# A nanobody against a predicted Zymobacter pyrophosphatase

Our target is a predicted pyrophosphatase from Zymobacter.

Target sequence: MGHTMKTNALCKGLALTALLSMAPLAQAAENWFLPQGSLACLTPESFEVQRKLVTQNKHEIAEDCGTTKERFIVNILQYSFFSGSHVKVLENGVELWVFSSTLDK

Starting nanobody, numbered sequentially along the chain: QVQLVESVGGLVQPGDSLRLSCAASGPTRRFLFMAWFRQVPGKEREFVSHIDVTGTTNYADSVEGRFTISRDSAKRTVYLQMNTLAPEDTAAYYCAAATTISSPRNLEKYVDSWGQGTLVTVSS

Predicted starting complex, target first:
Amino acid sequence: MGHTMKTNALCKGLALTALLSMAPLAQAAENWFLPQGSLACLTPESFEVQRKLVTQNKHEIAEDCGTTKERFIVNILQYSFFSGSHVKVLENGVELWVFSSTLDK
Amino acid sequence: QVQLVESVGGLVQPGDSLRLSCAASGPTRRFLFMAWFRQVPGKEREFVSHIDVTGTTNYADSVEGRFTISRDSAKRTVYLQMNTLAPEDTAAYYCAAATTISSPRNLEKYVDSWGQGTLVTVSS
């Protein structure tokens, strides 16, 4: 009564699972709008400062932040419900960090 | 109020290079963009180039490939390297800075601070 070898089948299964783990979710590049007068920051560090000022009901604008003078078409590079969205302005490629509630579809 | 101070321009020959600099000074500075504009007498001032705090640049079509904007954030200075100069580059060159976000075509309208300008003359 011989025990048949099943070890080769387990090795094949491991290769299949590794391929599935290498396929991250693709983030769709959709056009969103950043309205005129939106508060935007040029770095994630400055956005964190700006978020804290807003949370403290302070009206000052952080060093690398400013308001938009125009409506921009943007692509979302990385969104966050709580810590702001990272967007790219379509016209000139400038990257901004904005409050996610500011973005329009 | 922030003061922008440009380097001295000059008189050069066609094909020559010239580098302009602009230093920002003041107790508080919140410039999101620094830029160069130029004006030929009798014409509207035109955009040349801009750079933001992250180093992202943009150029007017007429200068792209010949001019390079750069900055030294440690010294709060912006530079314009002008190569392959031609007589049509003769103008007063102005340094500009902005604390707001706009497109290059509207940046002039929303500039917060201007330098006094420096003349670059390309003779033949």
């Amino acid at each position: 009564m011989g025990h048949t070898m099943k070890t080769n089948a387990l090795c094949k299964g491991l290769a299949l699972t590794a391929l599935l783990s290498m396929a991250p979710l693709a983030q769709a590049a959709e056009n969103w709008f950043l309205p005129q007068g939106s508060l935007a920051c040029l770095t994630p560090e400055s956005f964190e400062v700006q978020r804290k000022l807003v949370t403290q009901n302070k009206h000052e604008i952080a060093e690398d932040c400013g308001t938009t003078k125009e409506r921009f078409i943007v692509n979302i590079l990385q969104y966050s419900f709580f810590s702001g969205s990272h967007v790219k302005v379509l016209e000139n490629g400038v990257e901004l960090w904005v409050f996610s509630s500011t973005l329009d579809k | 109020q922030v003061q922008l101070v440009e380097s001295v321009g000059g008189l050069v020959q066609p094909g020559d290079s010239l580098r302009l600099s602009c230093a920002a000074s003041g107790p508080t500075r919140r410039f999101l963009f620094m830029a160069w504009f130029r004006q030929v007498p009798g014409k509207e001032r035109e955009f040349v180039s801009h750079i933001d705090v992250t180093g992202t640049t943009n150029y007017a079509d007429s200068v792209e490939g010949r001019f390079t904007i750069s900055r030294d954030s440690a010294k709060r200075t912006v530079y314009l390297q002008m190569n392959t100069l031609a007589p049509e580059d003769t103008a007063a060159y102005y340094c500009a800075a902005a604390t707001t976000i706009s497109s290059p075509r509207n940046l002039e309208k929303y500039v917060d601070s201007w330098g006094q300008g420096t003349l670059v003359t390309v003779s033949s």

Every structure and change in binding described here is a computational prediction, not an experimental observation.

## CDR1 and the base of CDR3

We begin with A98I. The binder's Ala98 sits at the base of CDR3 and makes no lasting contact with the target. The variant ranks far lower than the starting design, which remains our incumbent, the best design so far. No reliable pose emerges. Perhaps the bulkier isoleucine disturbs the neighbouring loops, but the contacts do not tell us.

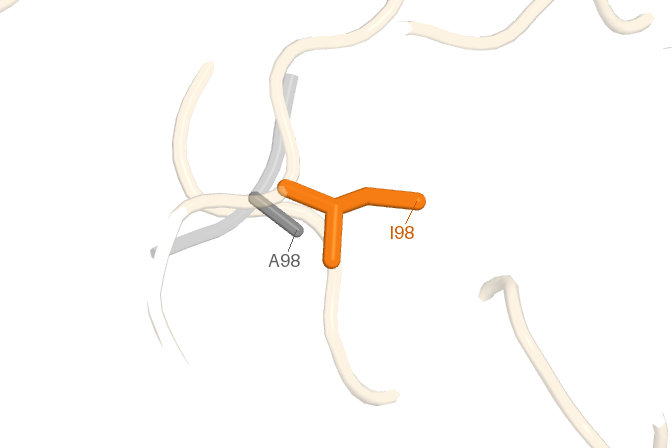
A98I laid onto the earlier pose, with the old side chain gray and the new one orange; target residues, otherwise blue, are too distant to draw. Only one of the repeated predictions is pictured each time, with dashes for its possible hydrogen bonds; the text goes by what most predictions agree on, which may be fewer bonds.

Next comes L32I, in CDR1, where Leu32 rests against the target's Leu42, Asp64 and Cys65. This trial ranks far lower, and the binder cannot be placed with confidence. Isoleucine is just as large and greasy as leucine but branches closer to the backbone, so shape probably matters here.

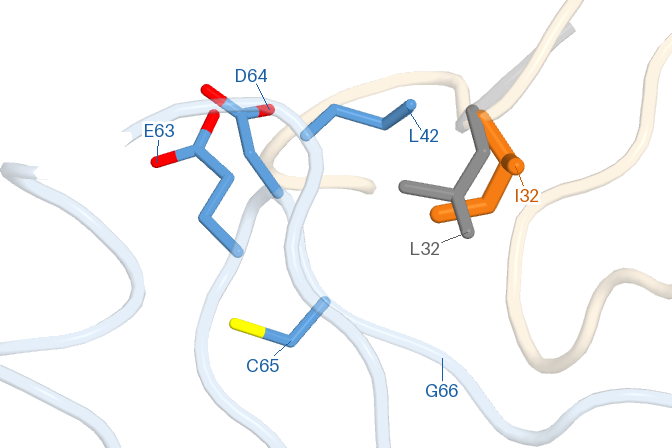
L32I laid onto the earlier pose, beside target Leu42, Asp64 and Cys65.

L32A trims that same leucine, with its contacts to target Leu42, Asp64 and Cys65, to a methyl group. The result ranks far lower and has no dependable pose. Alanine is presumably too short to fill the space against this patch.

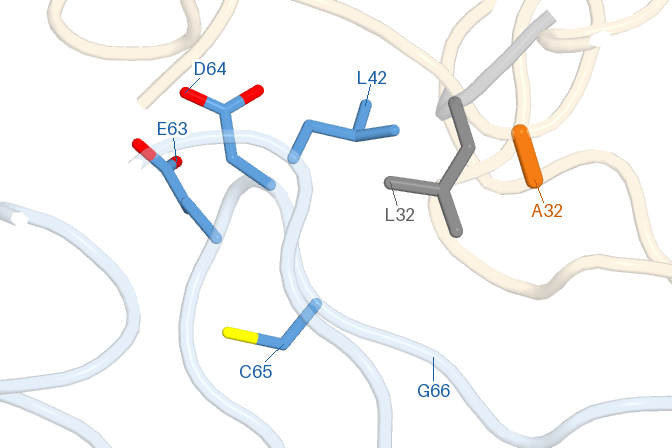
L32A with target Leu42 and the stretch from Glu63 to Gly66.

Back in CDR3, we have T99N. Thr99 only grazes the target's Cys65 and Gly66. This design ranks higher and becomes the incumbent. Asn99 brushes the same residues just as lightly, while the binder's Arg29 gains a hydrogen bond to the backbone of target Ile61. The benefit may therefore be indirect, coming from how the loops settle.

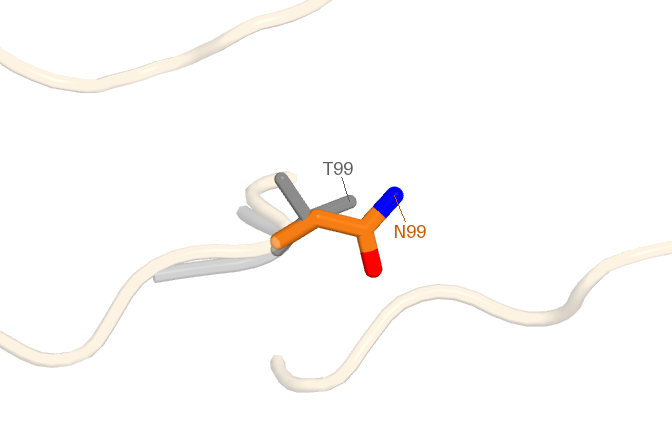
T99N, with no target residue near enough to draw.

## The target's strands and their flanking loops

Now take I101L+N106D, both in CDR3. Ile101 nestles against target Ala40, Thr68 and Phe72, and its backbone hydrogen-bonds to the backbone of target Thr67 and Lys69. The binder's Asn106 touches and hydrogen-bonds to target Glu70. Together the edits rank far lower, leaving no trustworthy pose. Leucine may fit poorly, or aspartate may repel Glu70; we cannot separate the effects.

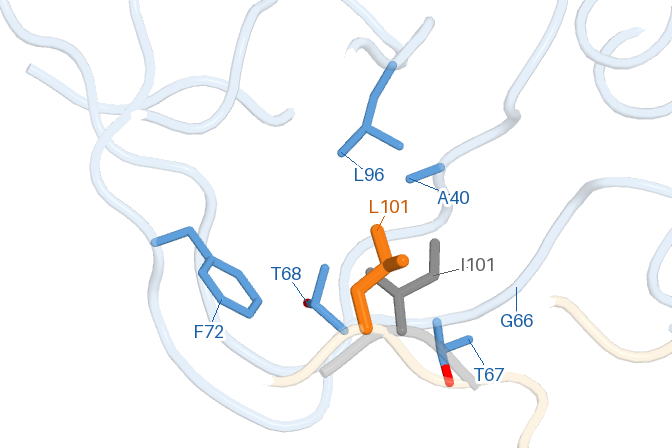
I101L among target residues including Ala40, Thr68, Phe72 and Leu96.

L32D puts a charge where the binder's leucine meets target Leu42, Asp64 and Cys65. It ranks far lower, with no convincing placement. A carboxylate beside Asp64 is likely unwelcome, but charge cannot explain isoleucine and alanine. The common thread seems to be loss of leucine's particular fit.

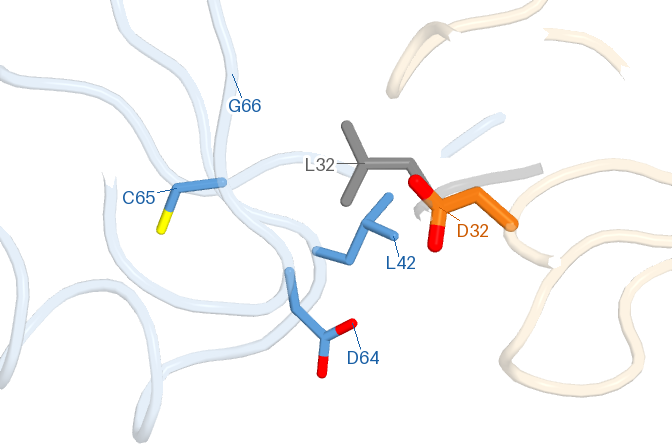
L32D beside target Leu42, Asp64, Cys65 and Gly66.

Over in CDR2, N58Y replaces an asparagine that scarcely reaches the target's Asn92. The design ranks far higher, so we carry N58Y forward with T99N. Tyr58 now lies against Asn92. The binder's His50 also gains packing and a hydrogen bond there, and its Phe33 meets target Val94, although its Arg30 stops packing against target Glu63. The broad ring plausibly closes a gap and helps seat this whole side of the nanobody.

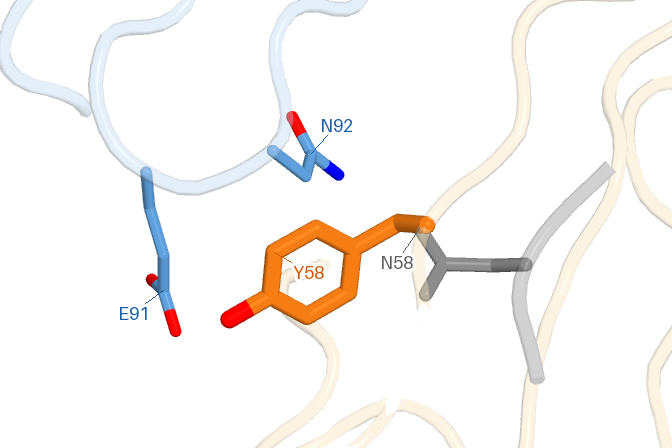
N58Y beside target Glu91 and Asn92.

## CDR3 along the target's Lys69, Glu70 and Glu91

Consider T100I+N106G. The binder's Thr100 leans on target Lys69, and its Asn106 hydrogen-bonds to and rests on target Glu70. The pair ranks far lower, and the pose becomes uncertain. Glycine removes the bonding amide and loosens the backbone, while isoleucine trades a hydroxyl for nonpolar bulk. Either could be responsible.

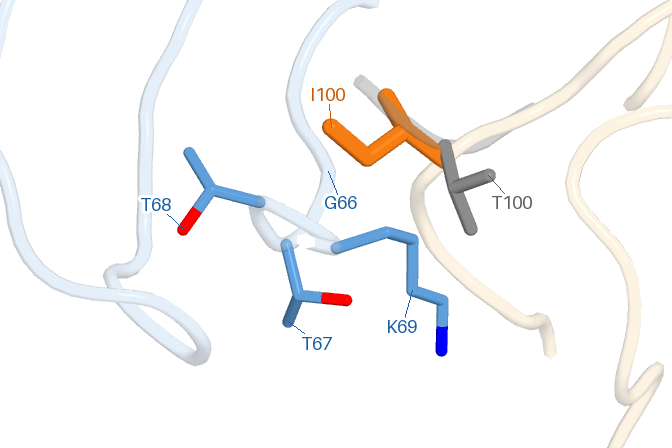
T100I laid onto the earlier pose, along target Gly66 through Lys69.

What about R105S? In the incumbent, Arg105 forms salt bridges with target Glu70 and Glu91. The ranking hardly moves, and we keep the arginine. Ser105 has no persistent target contact, so those bridges apparently contribute little overall. That is common when water can solvate the charges nearly as well as a partner does.

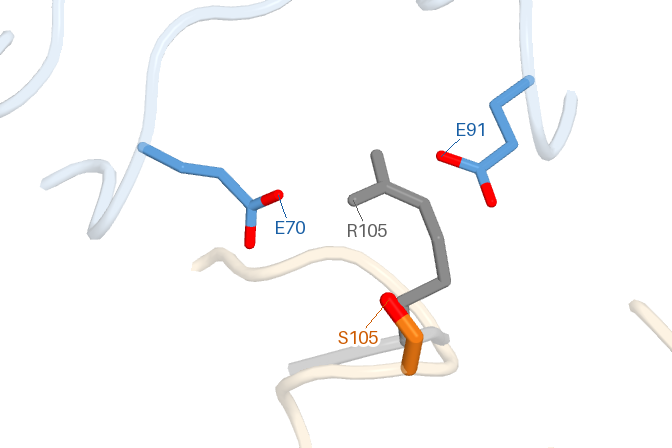
R105S with target Glu70 and Glu91.

I101P changes a binder residue that by now contacts target Ala40, Gly66, Thr68, Phe72 and Leu96, while pairing with the backbone of Thr67 and Lys69. Proline ranks far lower and yields no credible pose. It lacks a backbone NH to donate and restricts the chain's geometry, so it probably disrupts both the strand-like pairing and the packing.

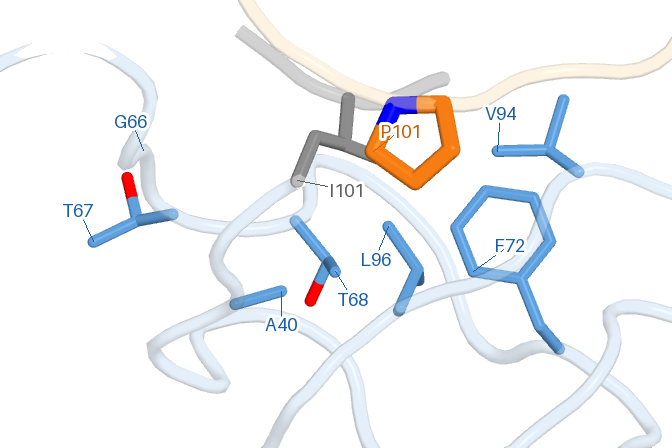
I101P among target residues including Ala40, Thr67, Thr68, Phe72 and Leu96.

Further along CDR3, Y110T shortens a side chain that lies against target Lys69. This variant ranks about level with the incumbent and is not adopted. Thr110 still touches the lysine, which suggests that an aromatic ring is dispensable.

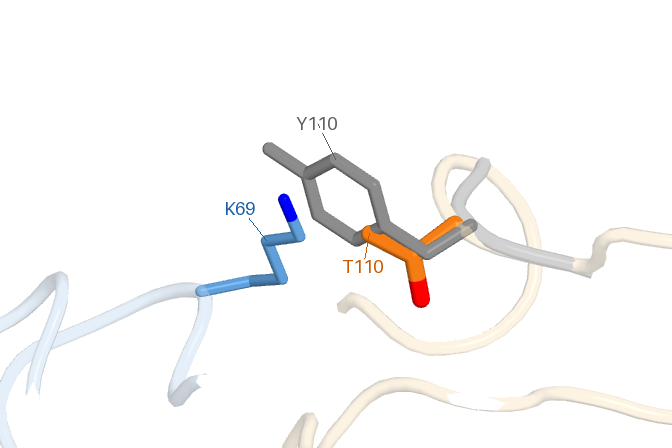
Y110T beside target Lys69.

Y110K swaps that same tyrosine, resting on target Lys69, for a lysine. Here the design ranks lower. The contact survives, as it does with threonine, so the likelier cost is bringing positive charges together.

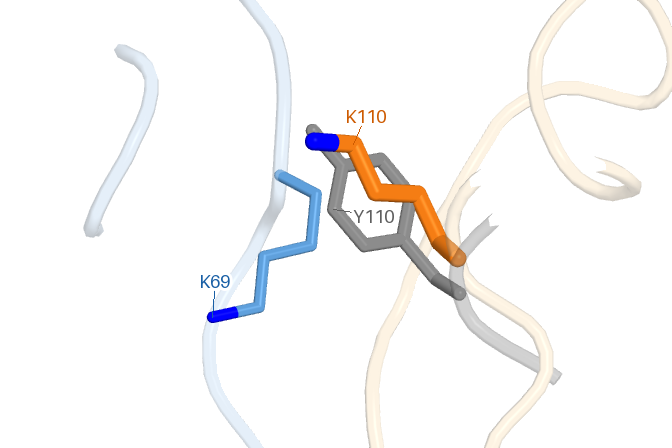
Y110K beside target Lys69.

Then we have P104S, at a CDR3 proline that sits against target Glu91 and Asn92. Serine ranks lower. It makes a backbone-mediated hydrogen bond with Glu91, but the proline's packing is gone. The binder also loses the His50 hydrogen bond to target Asn92 and the Arg105 salt bridge to target Glu70. Proline may supply both a contact surface and a stiff turn that positions its neighbours.

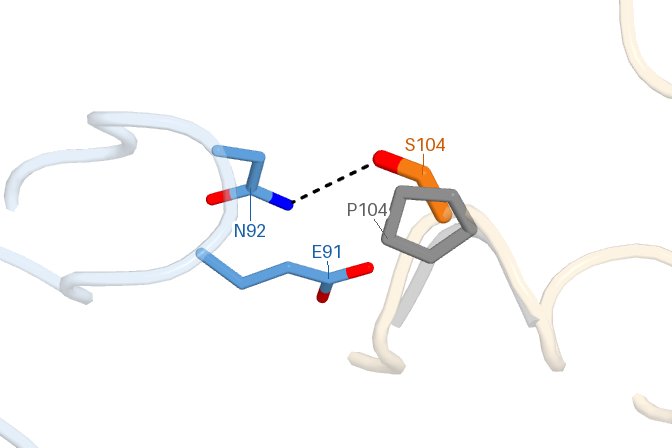
P104S with target Glu91 and Asn92.

## CDR1, CDR3 and the target's Glu91 to Val94 stretch

F31P+A98I combines a CDR1 edit with one at the base of CDR3. Neither Phe31 nor Ala98 steadily touches the target. The combination ranks higher, and both edits join the incumbent. The new residues make no steady contact either. Elsewhere, binder Asp52 gains packing against target Leu42, and the side-chain hydrogen bond of binder Ser103 moves from target Glu70 to Glu91. Salt bridges from binder Arg30 to target Glu63 and from binder Arg105 to target Glu70 disappear.

A shift in loop shape is a reasonable guess. Remember that A98I alone ranks far lower in the starting design. Its setting now differs by T99N and N58Y as well as F31P, so we cannot credit either half of the pair.

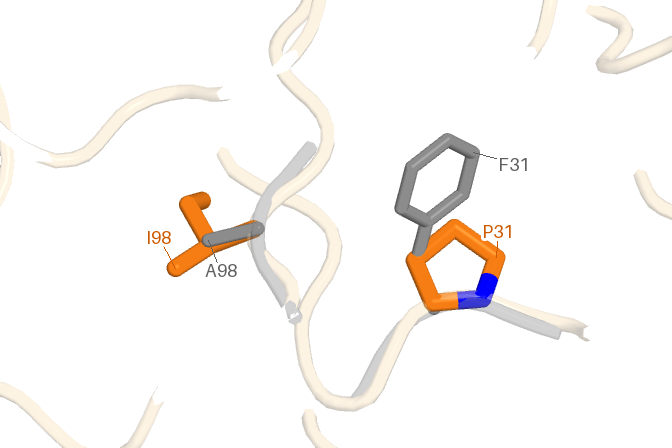
F31P+A98I, with no target residue close enough to appear.

P104G removes the binder's proline ring from its place against target Glu91 and Asn92. Against the new incumbent, it ranks far lower. Gly104 only skims those residues, though binder Arg30 regains its bridge to target Glu63 and binder Ser103 its bond to target Glu70. As with serine, new polar contacts seem not to make up for proline's packing and rigidity.

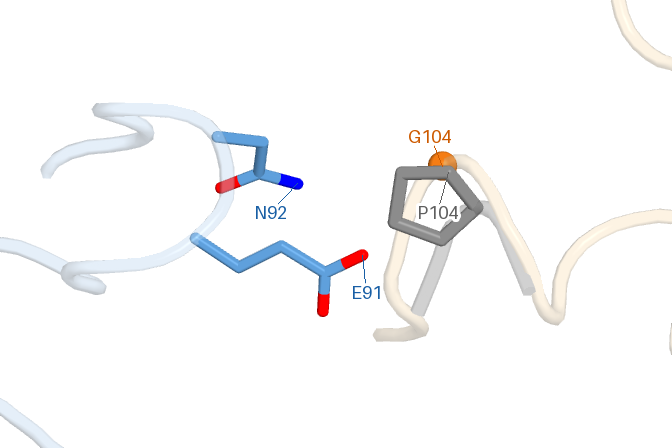
P104G with target Glu91 and Asn92.

In CDR1, F33N replaces the ring that rests on target Val94. The variant ranks far lower, and no pose can be assigned reliably. A small polar amide is probably a poor substitute in this hydrophobic contact, and the ring may also support the binder's own loops.

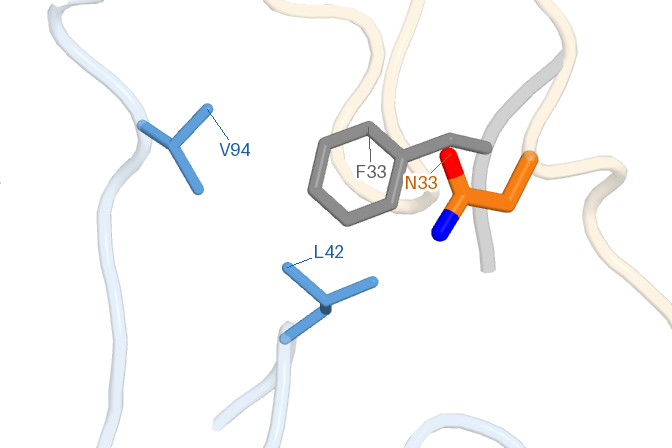
F33N laid onto the earlier pose, near target Leu42 and Val94.

R105E reverses the charge of binder Arg105, now salt-bridged to target Glu91. It ranks about the same, so the incumbent stays. Glu105 sits near the like-charged Glu91. Binder Ser103 loses its bond to Glu91 and binder Pro104 its packing against target Asn92, while binder Ser102 gains contact with target Lys69. Taken with R105S, this suggests that the loop can adjust to quite different side chains at position 105.

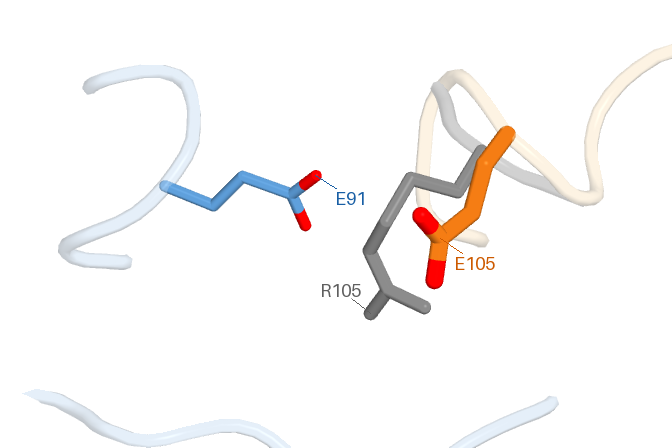
R105E beside target Glu91.

## The whole interface

Our best design carries F31P+N58Y+A98I+T99N. It ranks far higher than the start, and its interface is predicted with confidence.

Final sequence: QVQLVESVGGLVQPGDSLRLSCAASGPTRRPLFMAWFRQVPGKEREFVSHIDVTGTTYYADSVEGRFTISRDSAKRTVYLQMNTLAPEDTAAYYCAAINTISSPRNLEKYVDSWGQGTLVTVSS

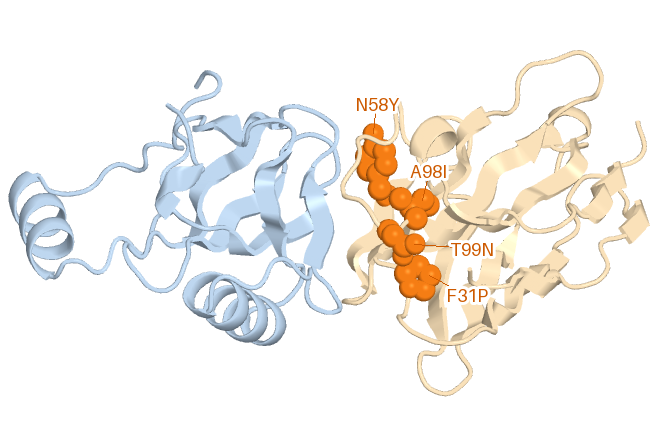
The final complex, with the target pale blue, the binder pale orange and side chains that differ from the start as orange spheres.

So what does this target want from a binder? The predictions favor closely fitted packing: Leu32 against target Leu42, Asp64 and Cys65, Phe33 against target Val94, and a rigid Pro104 against target Glu91 and Asn92. They also favor keeping Ile101, whose side chain reaches target Ala40, Thr68, Phe72 and Leu96 while its backbone pairs with the target's. The largest predicted step up comes from an aromatic side chain, Tyr58, against target Asn92.

The binder's Thr100 and Asn106 are prudent to keep, though they are changed only in paired edits. Position 105 tolerates serine or glutamate, and position 110 accepts threonine. Asn99 and the Pro31 and Ile98 pair are favored despite little direct contact, possibly through loop shape.

What the predictions discourage in the binder is reshaping, shrinking or charging Leu32, putting proline at 101, loosening the turn at 104, placing a small polar residue at 33, or setting a lysine at 110 against the target's Lys69.